Interviewer: The target is profilin from Carpediemonas membranifera: MSWQEYVDVQLLSTGTLRHAAILGHAGDVWATSNGFNIDQAEIAKIIKGHDDFSILQTGGLTLNGMKYTFIRGDDKTLYMKKLTNGVFLRKTQQAIIVGVHDDQQVPEPAALTVAKLGDYLESVGY

The starting antibody Fv, numbered sequentially along each chain, is: VH: QVQLVQSGAEVKKPGSSVKVSCKASGGTISLLTISWVRQAPGQGLEWMGWIFPVIGSTNYAQKFQGRVIITADESSNTAYMELNSLKSEDTAVYYCAKLHEDFPDSPREDIIAYFDIWGQGTMVTVSS VL: DIVLTQTPLSLPVSLGDQASISCRSSQSLVYSDGKSYVHWYLQKPGQSPKLLIYKTSERFSGVPDRFSGSGSGTDFTLKISRVEAEDLGVYFCSQVFSLKSVTFGAGTKLELK

Computed backbone of the complex, before any changes:
């Protein structure tokens, strides 16, 4: 099975996310849900933002044409928001899991989906 | 070593429901993809669906869509398969099985999956 | 769905015989690494299926070296070099090429003449 099938069948079937993606630390897209496009400049900003929150706190983050404002983060997970839309960004050993929710999803289940998958990927070396 | 232990045999009437349990030991159910496979008497193996309890995702074979519900309870370390609107054709042994994911060294390559651990099976007899 | 066709459905043998079981897929099972993957299970009388061969040719832990698997594309084979009494039962091939579809062959019953 492919990483794209992992996103489309496993992540999106939870109903907790509007969009999902899995990115590599080299700035590569392993998989992204239909209609969710992330360019390399955006990926580079995500990677830098995990290391230095001030980049996201001052400049926000544009993903798929929507600008998000930094809300909170720790060493693994960032949360950014635009009105009722939000994005969770979970860094693992080899990947970054991106989970987007809108007004049809509750933020807490979206956070859990992203965090739990991140923990699973860490457990298998990813 | 992970082991899967299933609930005991059941006799059901047509139109009723059955819920079979699959308890994991030697591992945590939330880290296992649990699949359900049935075998009618004298017949082959038929995949019903799976659950990935880490994120609560499920997938059902088209034949069982709308009749099967697969769940997991992390606190009891147990997965469940519920089959509704039973017919005599649903008489079978029901197995739970762990779907092993073999992750590649190159992250862009496909993940290989197969069933490495099986439960002992649960006989469900549907008769009037 | 991907259909797996096993032949023969019944394989009578004497102990010590060589046995060969075929599994043919309705679709090519070539993965992104250029290789093809099916898995083999043995169900002994009164028991659940047990993993025998995974990833076409890899023996599972504790499986004797008299078992071997091979194949690519659509054609796969399980061989037993010298059948022993403990090898009797039903052999199933299986594929998980897609998360939406898991299928098994109909089985091959290895039984004494």
């Amino acid at each position: 099975m492919s990483w794209q099938e992992y996103v489309d069948v496993q992540l999106l079937s939870t109903g907790t996310l509007r969009h999902a993606a899995i990115l590599g630390h080299a700035g590569d897209v392993w998989a992204t849900s239909n209609g969710f496009n992330i360019d390399q400049a955006e990926i580079a900003k995500i990677i830098k933002g995990h290391d230095d929150f001030s980049i996201l706190q001052t400049g926000g983050l544009t993903l798929n044409g929507m600008k998000y404002t930094f809300i909170r983060g720790d060493d693994k997970t960032l949360y950014m928001k635009k009105l009722t839309n939000g994005v969770f960004l979970r860094k693992t050993q080899q990947a970054i899991i991106v989970g987007v929710h809108d007004d049809q999803q509750v933020p807490e289940p979206a956070a859990l989906t992203v965090a739990k998958l991140g923990d699973y990927l860490e457990s298998v070396g990813y | 070593q992970v082991q899967l232990v299933q609930s005991g045999a059941e006799v059901k009437k047509p139109g009723s429901s059955v819920k079979v349990s699959c308890k994991a030991s030697g591992g945590t159910i939330s880290l296992l993809t649990i699949s359900w496979v049935r075998q009618a008497p004298g017949q082959g193996l038929e995949w019903m669906g799976w659950i990935f309890p880490v994120i609560g995702s499920t997938n059902y074979a088209q034949k069982f869509q709308g009749r099967v519900i697969i769940t997991a309870d992390e606190s009891s370390n147990t997965a469940y398969m519920e089959l509704n609107s039973l017919k005599s054709e649903d008489t079978a042994v029901y197995y739970c099985a762990k779907l092993h994911e073999d992750f590649p060294d190159s992250p862009r390559e496909d993940i290989i999956a197969y069933f490495d651990i099986w439960g002992q099976g649960t006989m469900v007899t549907v008769s009037s | 769905d991907i259909v797996l066709t096993q032949t023969p459905l019944s394989l009578p043998v004497s102990l010590g015989d060589q046995a060969s079981i075929s599994c043919r897929s309705s679709q090519s099972l070539v993965y992104s690494d250029g290789k093809s993957y099916v898995h083999w299970y043995l169900q002994k009388p009164g028991q659940s299926p047990k993993l025998l061969i995974y990833k076409t040719s890899e023996r599972f832990s504790g499986v004797p070296d008299r078992f071997s698997g091979s194949g690519s594309g659509t054609d796969f084979t399980l061989k037993i070099s010298r059948v022993e009494a403990e090898d009797l039962g039903v052999y199933f091939c299986s594929q998980v090429f897609s998360l939406k579809s898991v299928t098994f062959g109909a089985g091959t019953k290895l039984e004494l003449k």

Designer: Every structure here is computed, and every verdict on binding comes from a prediction rather than a measurement.

Interviewer: The first step is H:P53A, in CDR-H2, where the proline has no steady contact with the target. Is the binder improved?

Designer: It appears so, by a large predicted margin, and this becomes the working design. The alanine makes no steady contact either, but H:F52 now packs against the target's Y6 and L117, and H:S57 hydrogen-bonds to Q10 (unprefixed residues are the target's). Removing the rigid proline probably lets its neighbours settle in.

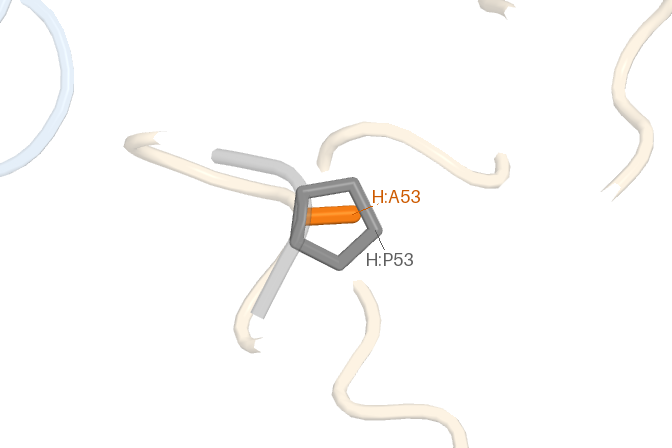
H:P53A, with the old side chain gray and the new one orange; target residues, blue in these close-ups, are too distant to appear. Only one of the repeated predictions is pictured each time, with dashes for its possible hydrogen bonds; the text counts only contacts that most of the models share.

Interviewer: In CDR-H3, H:P104 makes a backbone hydrogen bond to Y126, while H:P107 makes one to W3 and rests against W30 and Y126. Would ordering H:P104M with H:P107W give me a better binder?

Designer: No, a much worse one in the prediction, with no reliable placement on the target. The prolines may hold the loop's shape.

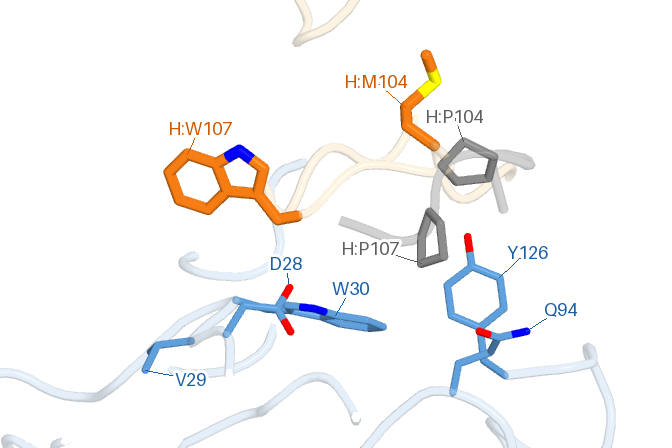
H:P104M and H:P107W overlaid on the earlier pose, near W30, Q94 and Y126.

Interviewer: H:I55 lies against Q10, L11, T14, T113, K116 and L117, and H:E109 has a backbone hydrogen bond to W3. With H:I55Y and H:E109P as the only differences, would binding stay the same?

Designer: No, predicted binding falls sharply, and the pose becomes uncertain. Tyrosine may be too large between those helices, and proline cannot donate a backbone hydrogen bond.

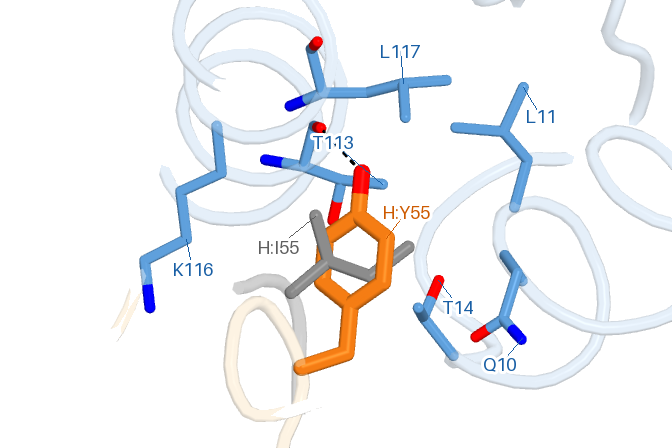
H:I55Y among Q10, L11, T14 and L117.

Interviewer: Next, H:I55T joins H:R108F. That arginine forms a salt bridge with D28, hydrogen-bonds to V29's backbone and leans on W30. Is this an improvement?

Designer: It appears not; modelled binding is far worse. Threonine trades isoleucine's packing for a hydrogen bond to Q10's backbone, phenylalanine keeps only W30, and H:F52 loses Y6. Lost hydrophobic packing is one plausible cause.

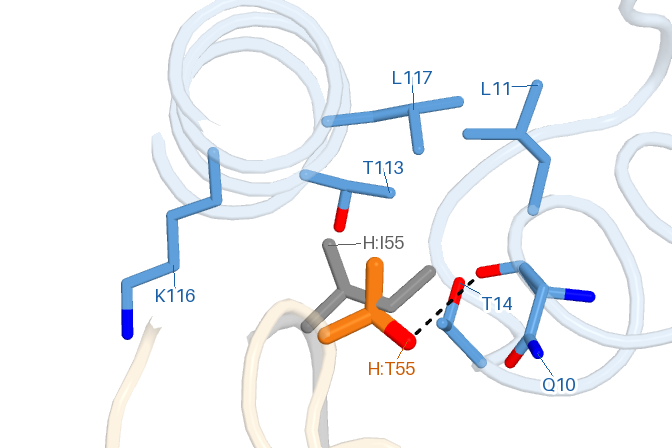
H:I55T beside Q10, L11, T113 and L117.

Interviewer: H:F103 nestles among W3, Y6, Y120, L121, V124 and Y126, and H:P104 bonds to Y126. Would ordering H:F103I with H:P104I get me something better?

Designer: No, something predicted to be far worse, with no dependable pose. That aromatic-rich pocket may need a flat ring, though losing the proline could also matter.

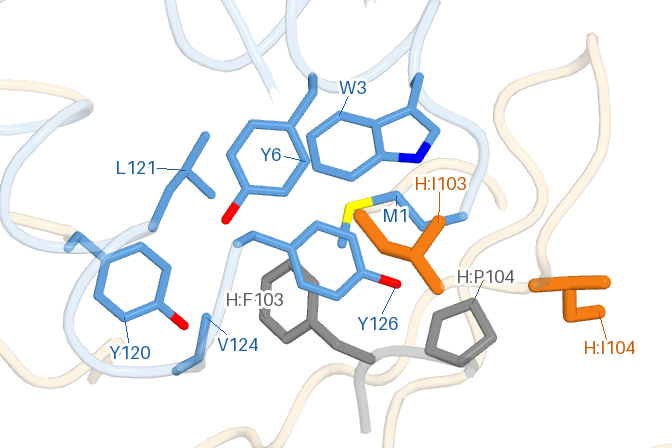
H:F103I and H:P104I overlaid on the earlier pose, near W3, Y120 and Y126.

Interviewer: H:F52 touches Y6, Q10, L117 and Y120. If H:F52L were the only change, would binding hold steady?

Designer: No, it is expected to decrease. Leucine keeps Y6 and Q10 but loses L117 and Y120. As a lone mutation, it suggests that the ring is needed to span both helices.

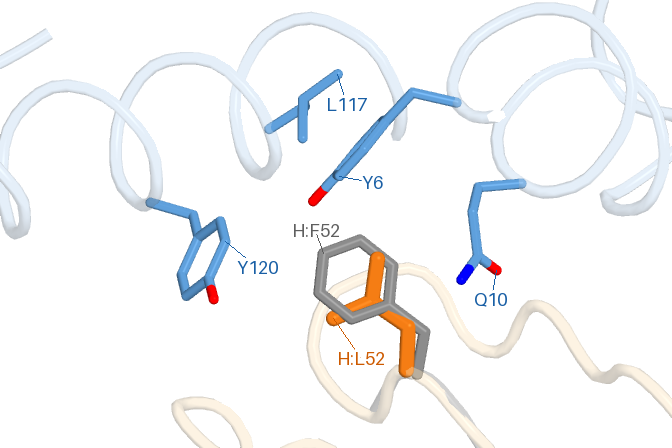
H:F52L with Y6, Q10, L117 and Y120.

Interviewer: H:I55Y returns to that patch between the helices, now with L:Y31G in CDR-L1, where the tyrosine only grazes M1. Does this improve the binder?

Designer: Apparently not; computed binding drops a long way. H:Y55 retains only K116 and L117, the glycine has no steady contact, and the contacts gained with H:P53A disappear. The bulky ring may push CDR-H2 out of place.

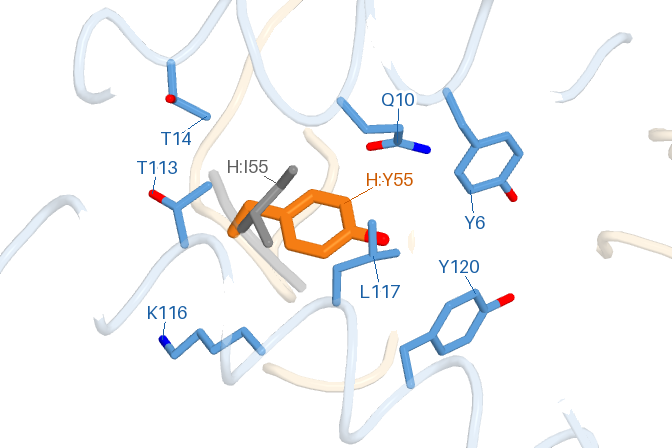
H:I55Y near Q10, T14, K116 and L117.

Interviewer: H:E101 contacts M1 and hydrogen-bonds to Y6 and Y120, while L:F97 brushes M1 and E5. Would I get a better binder by ordering H:E101M with L:F97Y?

Designer: No, a worse one, as modelled. Methionine keeps only M1, and L:Y97 remains peripheral. A new salt bridge from H:E74 to K116 apparently cannot make up for the lost bonds to the tyrosines.

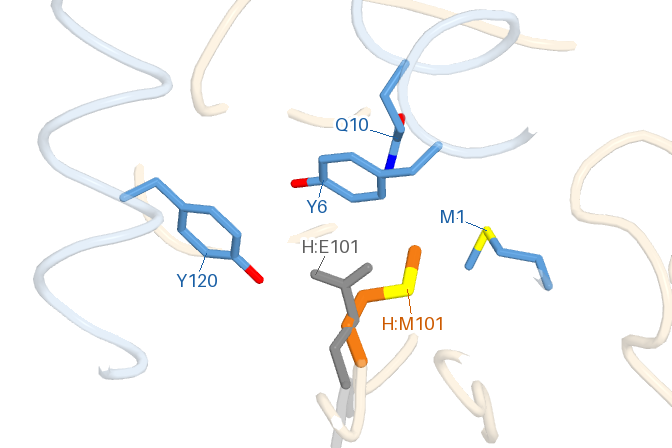
H:E101M with M1, Y6 and Y120.

Interviewer: Take H:F103R, in the aromatic pocket, and H:D110N, where the aspartate sits against M1 and S2. Would binding be unchanged?

Designer: No, a large decrease is predicted. Arginine hydrogen-bonds to Y6 and Y120 but gives up W3, L121 and V124, while H:E101 loses its bond to Y120. The asparagine scarcely reaches M1. A charge probably suits this hydrophobic pocket poorly.

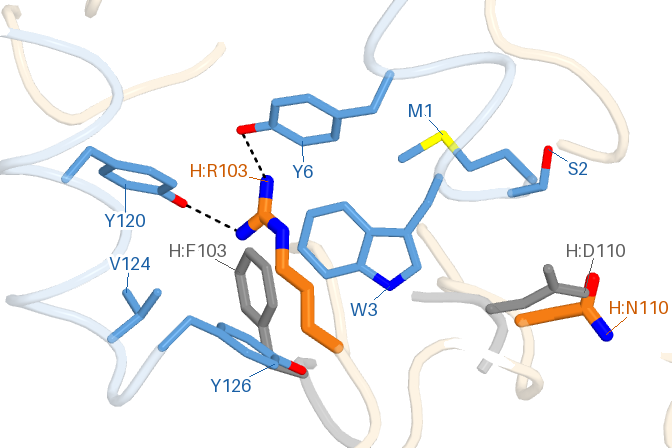
H:F103R and H:D110N near M1, W3, Y6 and Y120.

Interviewer: H:R108G replaces the arginine that pairs with D28, and L:S98R replaces a CDR-L3 serine hydrogen-bonded to E5. Is the binder improved?

Designer: It appears so; predicted binding rises, and both enter the working design. Glycine only skims W3, W30 and Y126, L:R98 packs against E5, and H:P107 swaps W3 and Y126 for Q94. These contacts don't explain the gain, but the salt bridge looks dispensable.

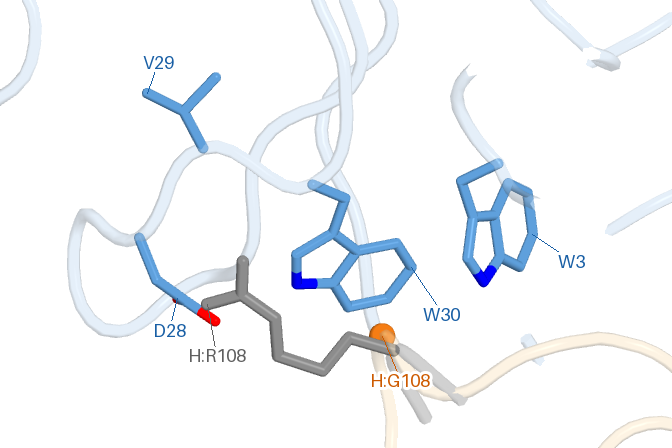
H:R108G near W3, D28, V29 and W30.

Interviewer: Would ordering H:F52Y, at the ring spanning Y6 to Y120, with L:Y31F, at the edge by M1, give me a better binder?

Designer: No, a weaker one is predicted. H:Y52 hydrogen-bonds to Y6 but loses L117, while L:F31 stays marginal. The added hydroxyl may shift the ring.

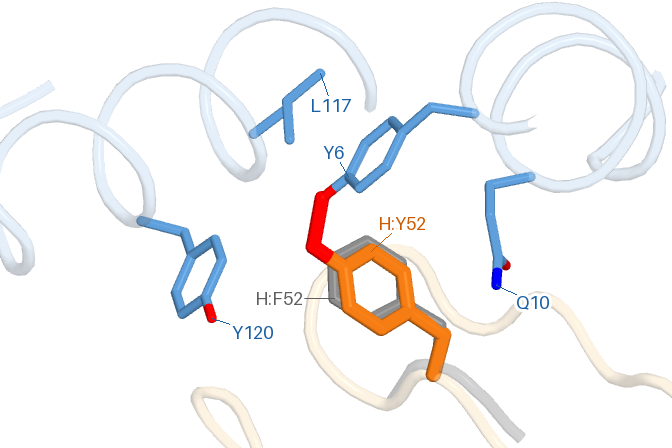
H:F52Y with Y6, Q10, L117 and Y120.

Interviewer: H:N59 rests on V9, and H:F103 fills its pocket by W3 and Y120. With only H:N59M and H:F103Y changed, would binding remain the same?

Designer: No, it falls steeply in the model. Methionine keeps V9, while tyrosine gains a hydrogen bond to Y6 and stops packing against Y120. The pocket may not accommodate even a hydroxyl comfortably, though the methionine could share the blame.

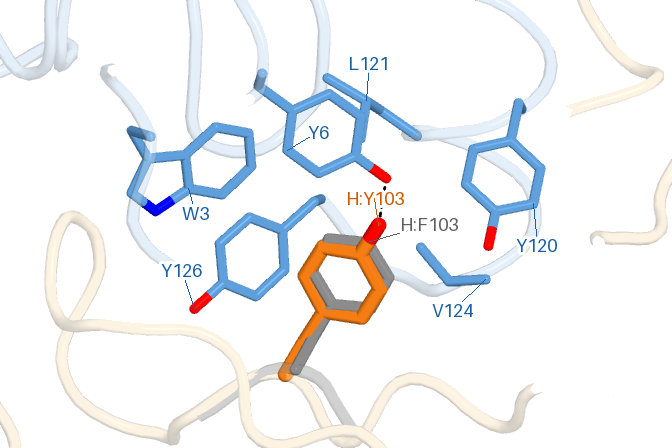
H:F103Y among W3, Y6, Y120 and Y126.

Interviewer: Is the binder improved by H:F103V in that pocket, together with H:P107F, where the proline now touches W30 and Q94?

Designer: It seems not; the prediction is far worse and settles on no clear pose. Valine may underfill the pocket, and phenylalanine may distort the loop.

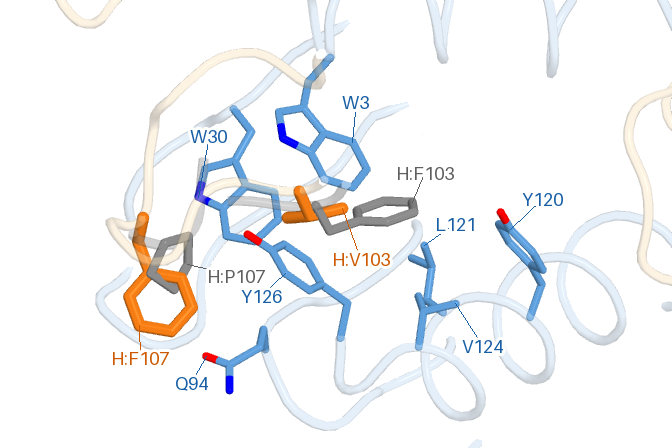
H:F103V and H:P107F overlaid on the earlier pose, near W3, W30, Q94 and Y120.

Interviewer: L:R98 lies against E5, and L:L99 makes a backbone hydrogen bond to it. Would ordering L:R98S with L:L99I give me a better binder?

Designer: Yes, a better one by prediction, and both join the working design. The restored serine hydrogen-bonds to E5 again. Isoleucine keeps the backbone bond and packs against M1, E5, V9 and Q10, so its branched shape may suit this helix face, though either mutation could be responsible.

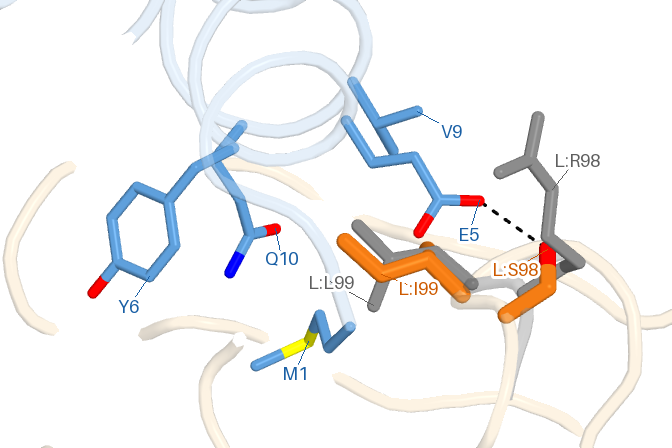
L:R98S and L:L99I beside M1, E5, V9 and Q10.

Interviewer: H:V54 contacts K116 and Y120, and H:G108 just brushes W3, W30 and Y126. Would binding stay put with H:V54I and H:G108Y?

Designer: No, the computed decrease is large. Isoleucine keeps the same partners and tyrosine hydrogen-bonds to D28, but H:F103 loses L121 and H:E109 loses its bond to W3. The added bulk may displace CDR-H3.

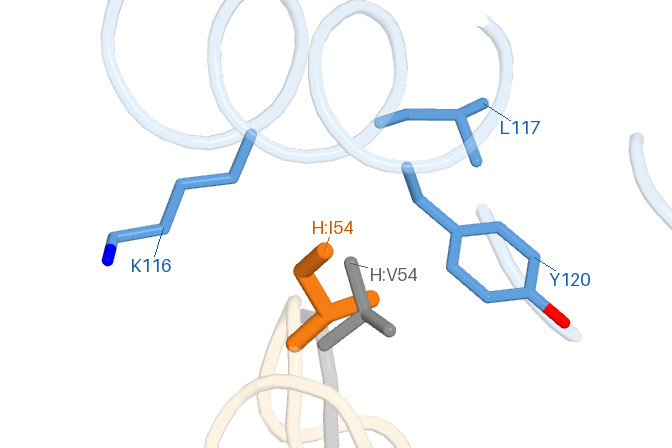
H:V54I beside K116, L117 and Y120.

Interviewer: H:F52V replaces the ring between the helices, and H:N59G removes the side chain on V9. Is that an improvement?

Designer: It appears not; expected binding worsens greatly. Valine reaches only Q10, glycine has no lasting contact, and H:I55 loses L11 and T113. The smaller residues probably leave CDR-H2 poorly supported.

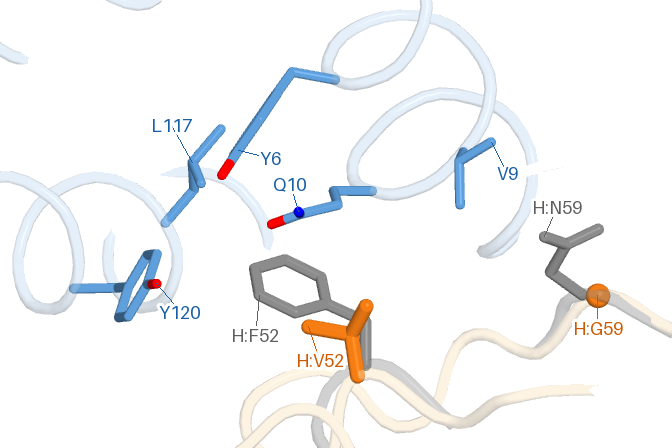
H:F52V and H:N59G near Y6, V9, Q10 and Y120.

Interviewer: Would ordering H:F52S, at that same ring, with H:P107W, at the proline by W30 and Q94, give me a better binder?

Designer: No, a far worse one is predicted, without a trustworthy pose. Serine presumably cannot replace the ring's packing, and tryptophan may crowd the loop.

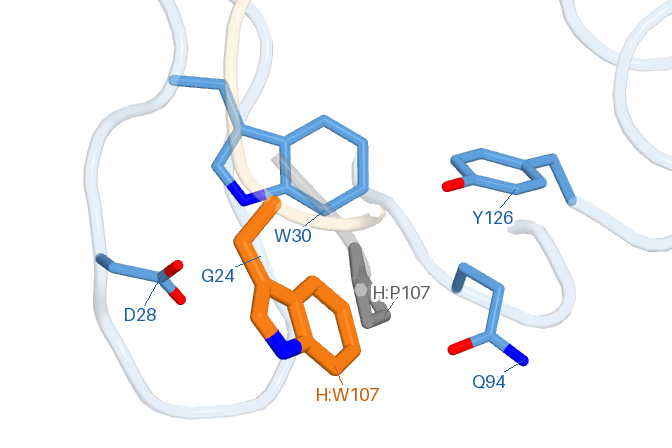
H:P107W overlaid on the earlier pose, near D28, W30, Q94 and Y126.

Interviewer: Which design comes out best?

Designer: The one carrying H:P53A, H:R108G and L:L99I, with L:S98 restored. It has a confidently modelled interface and far better predicted binding than the start.

Its sequence is: VH: QVQLVQSGAEVKKPGSSVKVSCKASGGTISLLTISWVRQAPGQGLEWMGWIFAVIGSTNYAQKFQGRVIITADESSNTAYMELNSLKSEDTAVYYCAKLHEDFPDSPGEDIIAYFDIWGQGTMVTVSS VL: DIVLTQTPLSLPVSLGDQASISCRSSQSLVYSDGKSYVHWYLQKPGQSPKLLIYKTSERFSGVPDRFSGSGSGTDFTLKISRVEAEDLGVYFCSQVFSIKSVTFGAGTKLELK

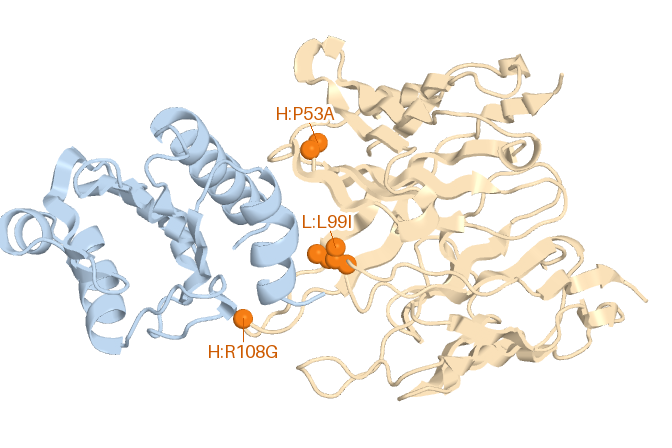
The final complex, target pale blue and binder pale orange, with side chains that differ from the start as orange spheres.

Interviewer: What does this target want from a binder?

Designer: The predictions favor hydrophobic side chains fitted to its first and last helices: H:F52 reaching from Y6 to L117 and Y120, H:I55 against L11, T14 and L117, and H:F103 among W3, Y120, L121, V124 and Y126. H:I111 and L:I99 cover M1 and the first helix. Around them, the predictions favor hydrogen-bonding partners: H:E101 for Y6 and Y120, H:S57 for Q10 and L:S98 for E5.

They also favor alanine at H:53, glycine at H:108 and keeping the prolines at H:104 and H:107. They argue against shrinking the phenylalanines, adding polar groups to them or to H:55, and putting large rings at H:55, H:107 or H:108. Most of that evidence comes from paired mutations, so the individual effects are clearest for H:P53A and H:F52L.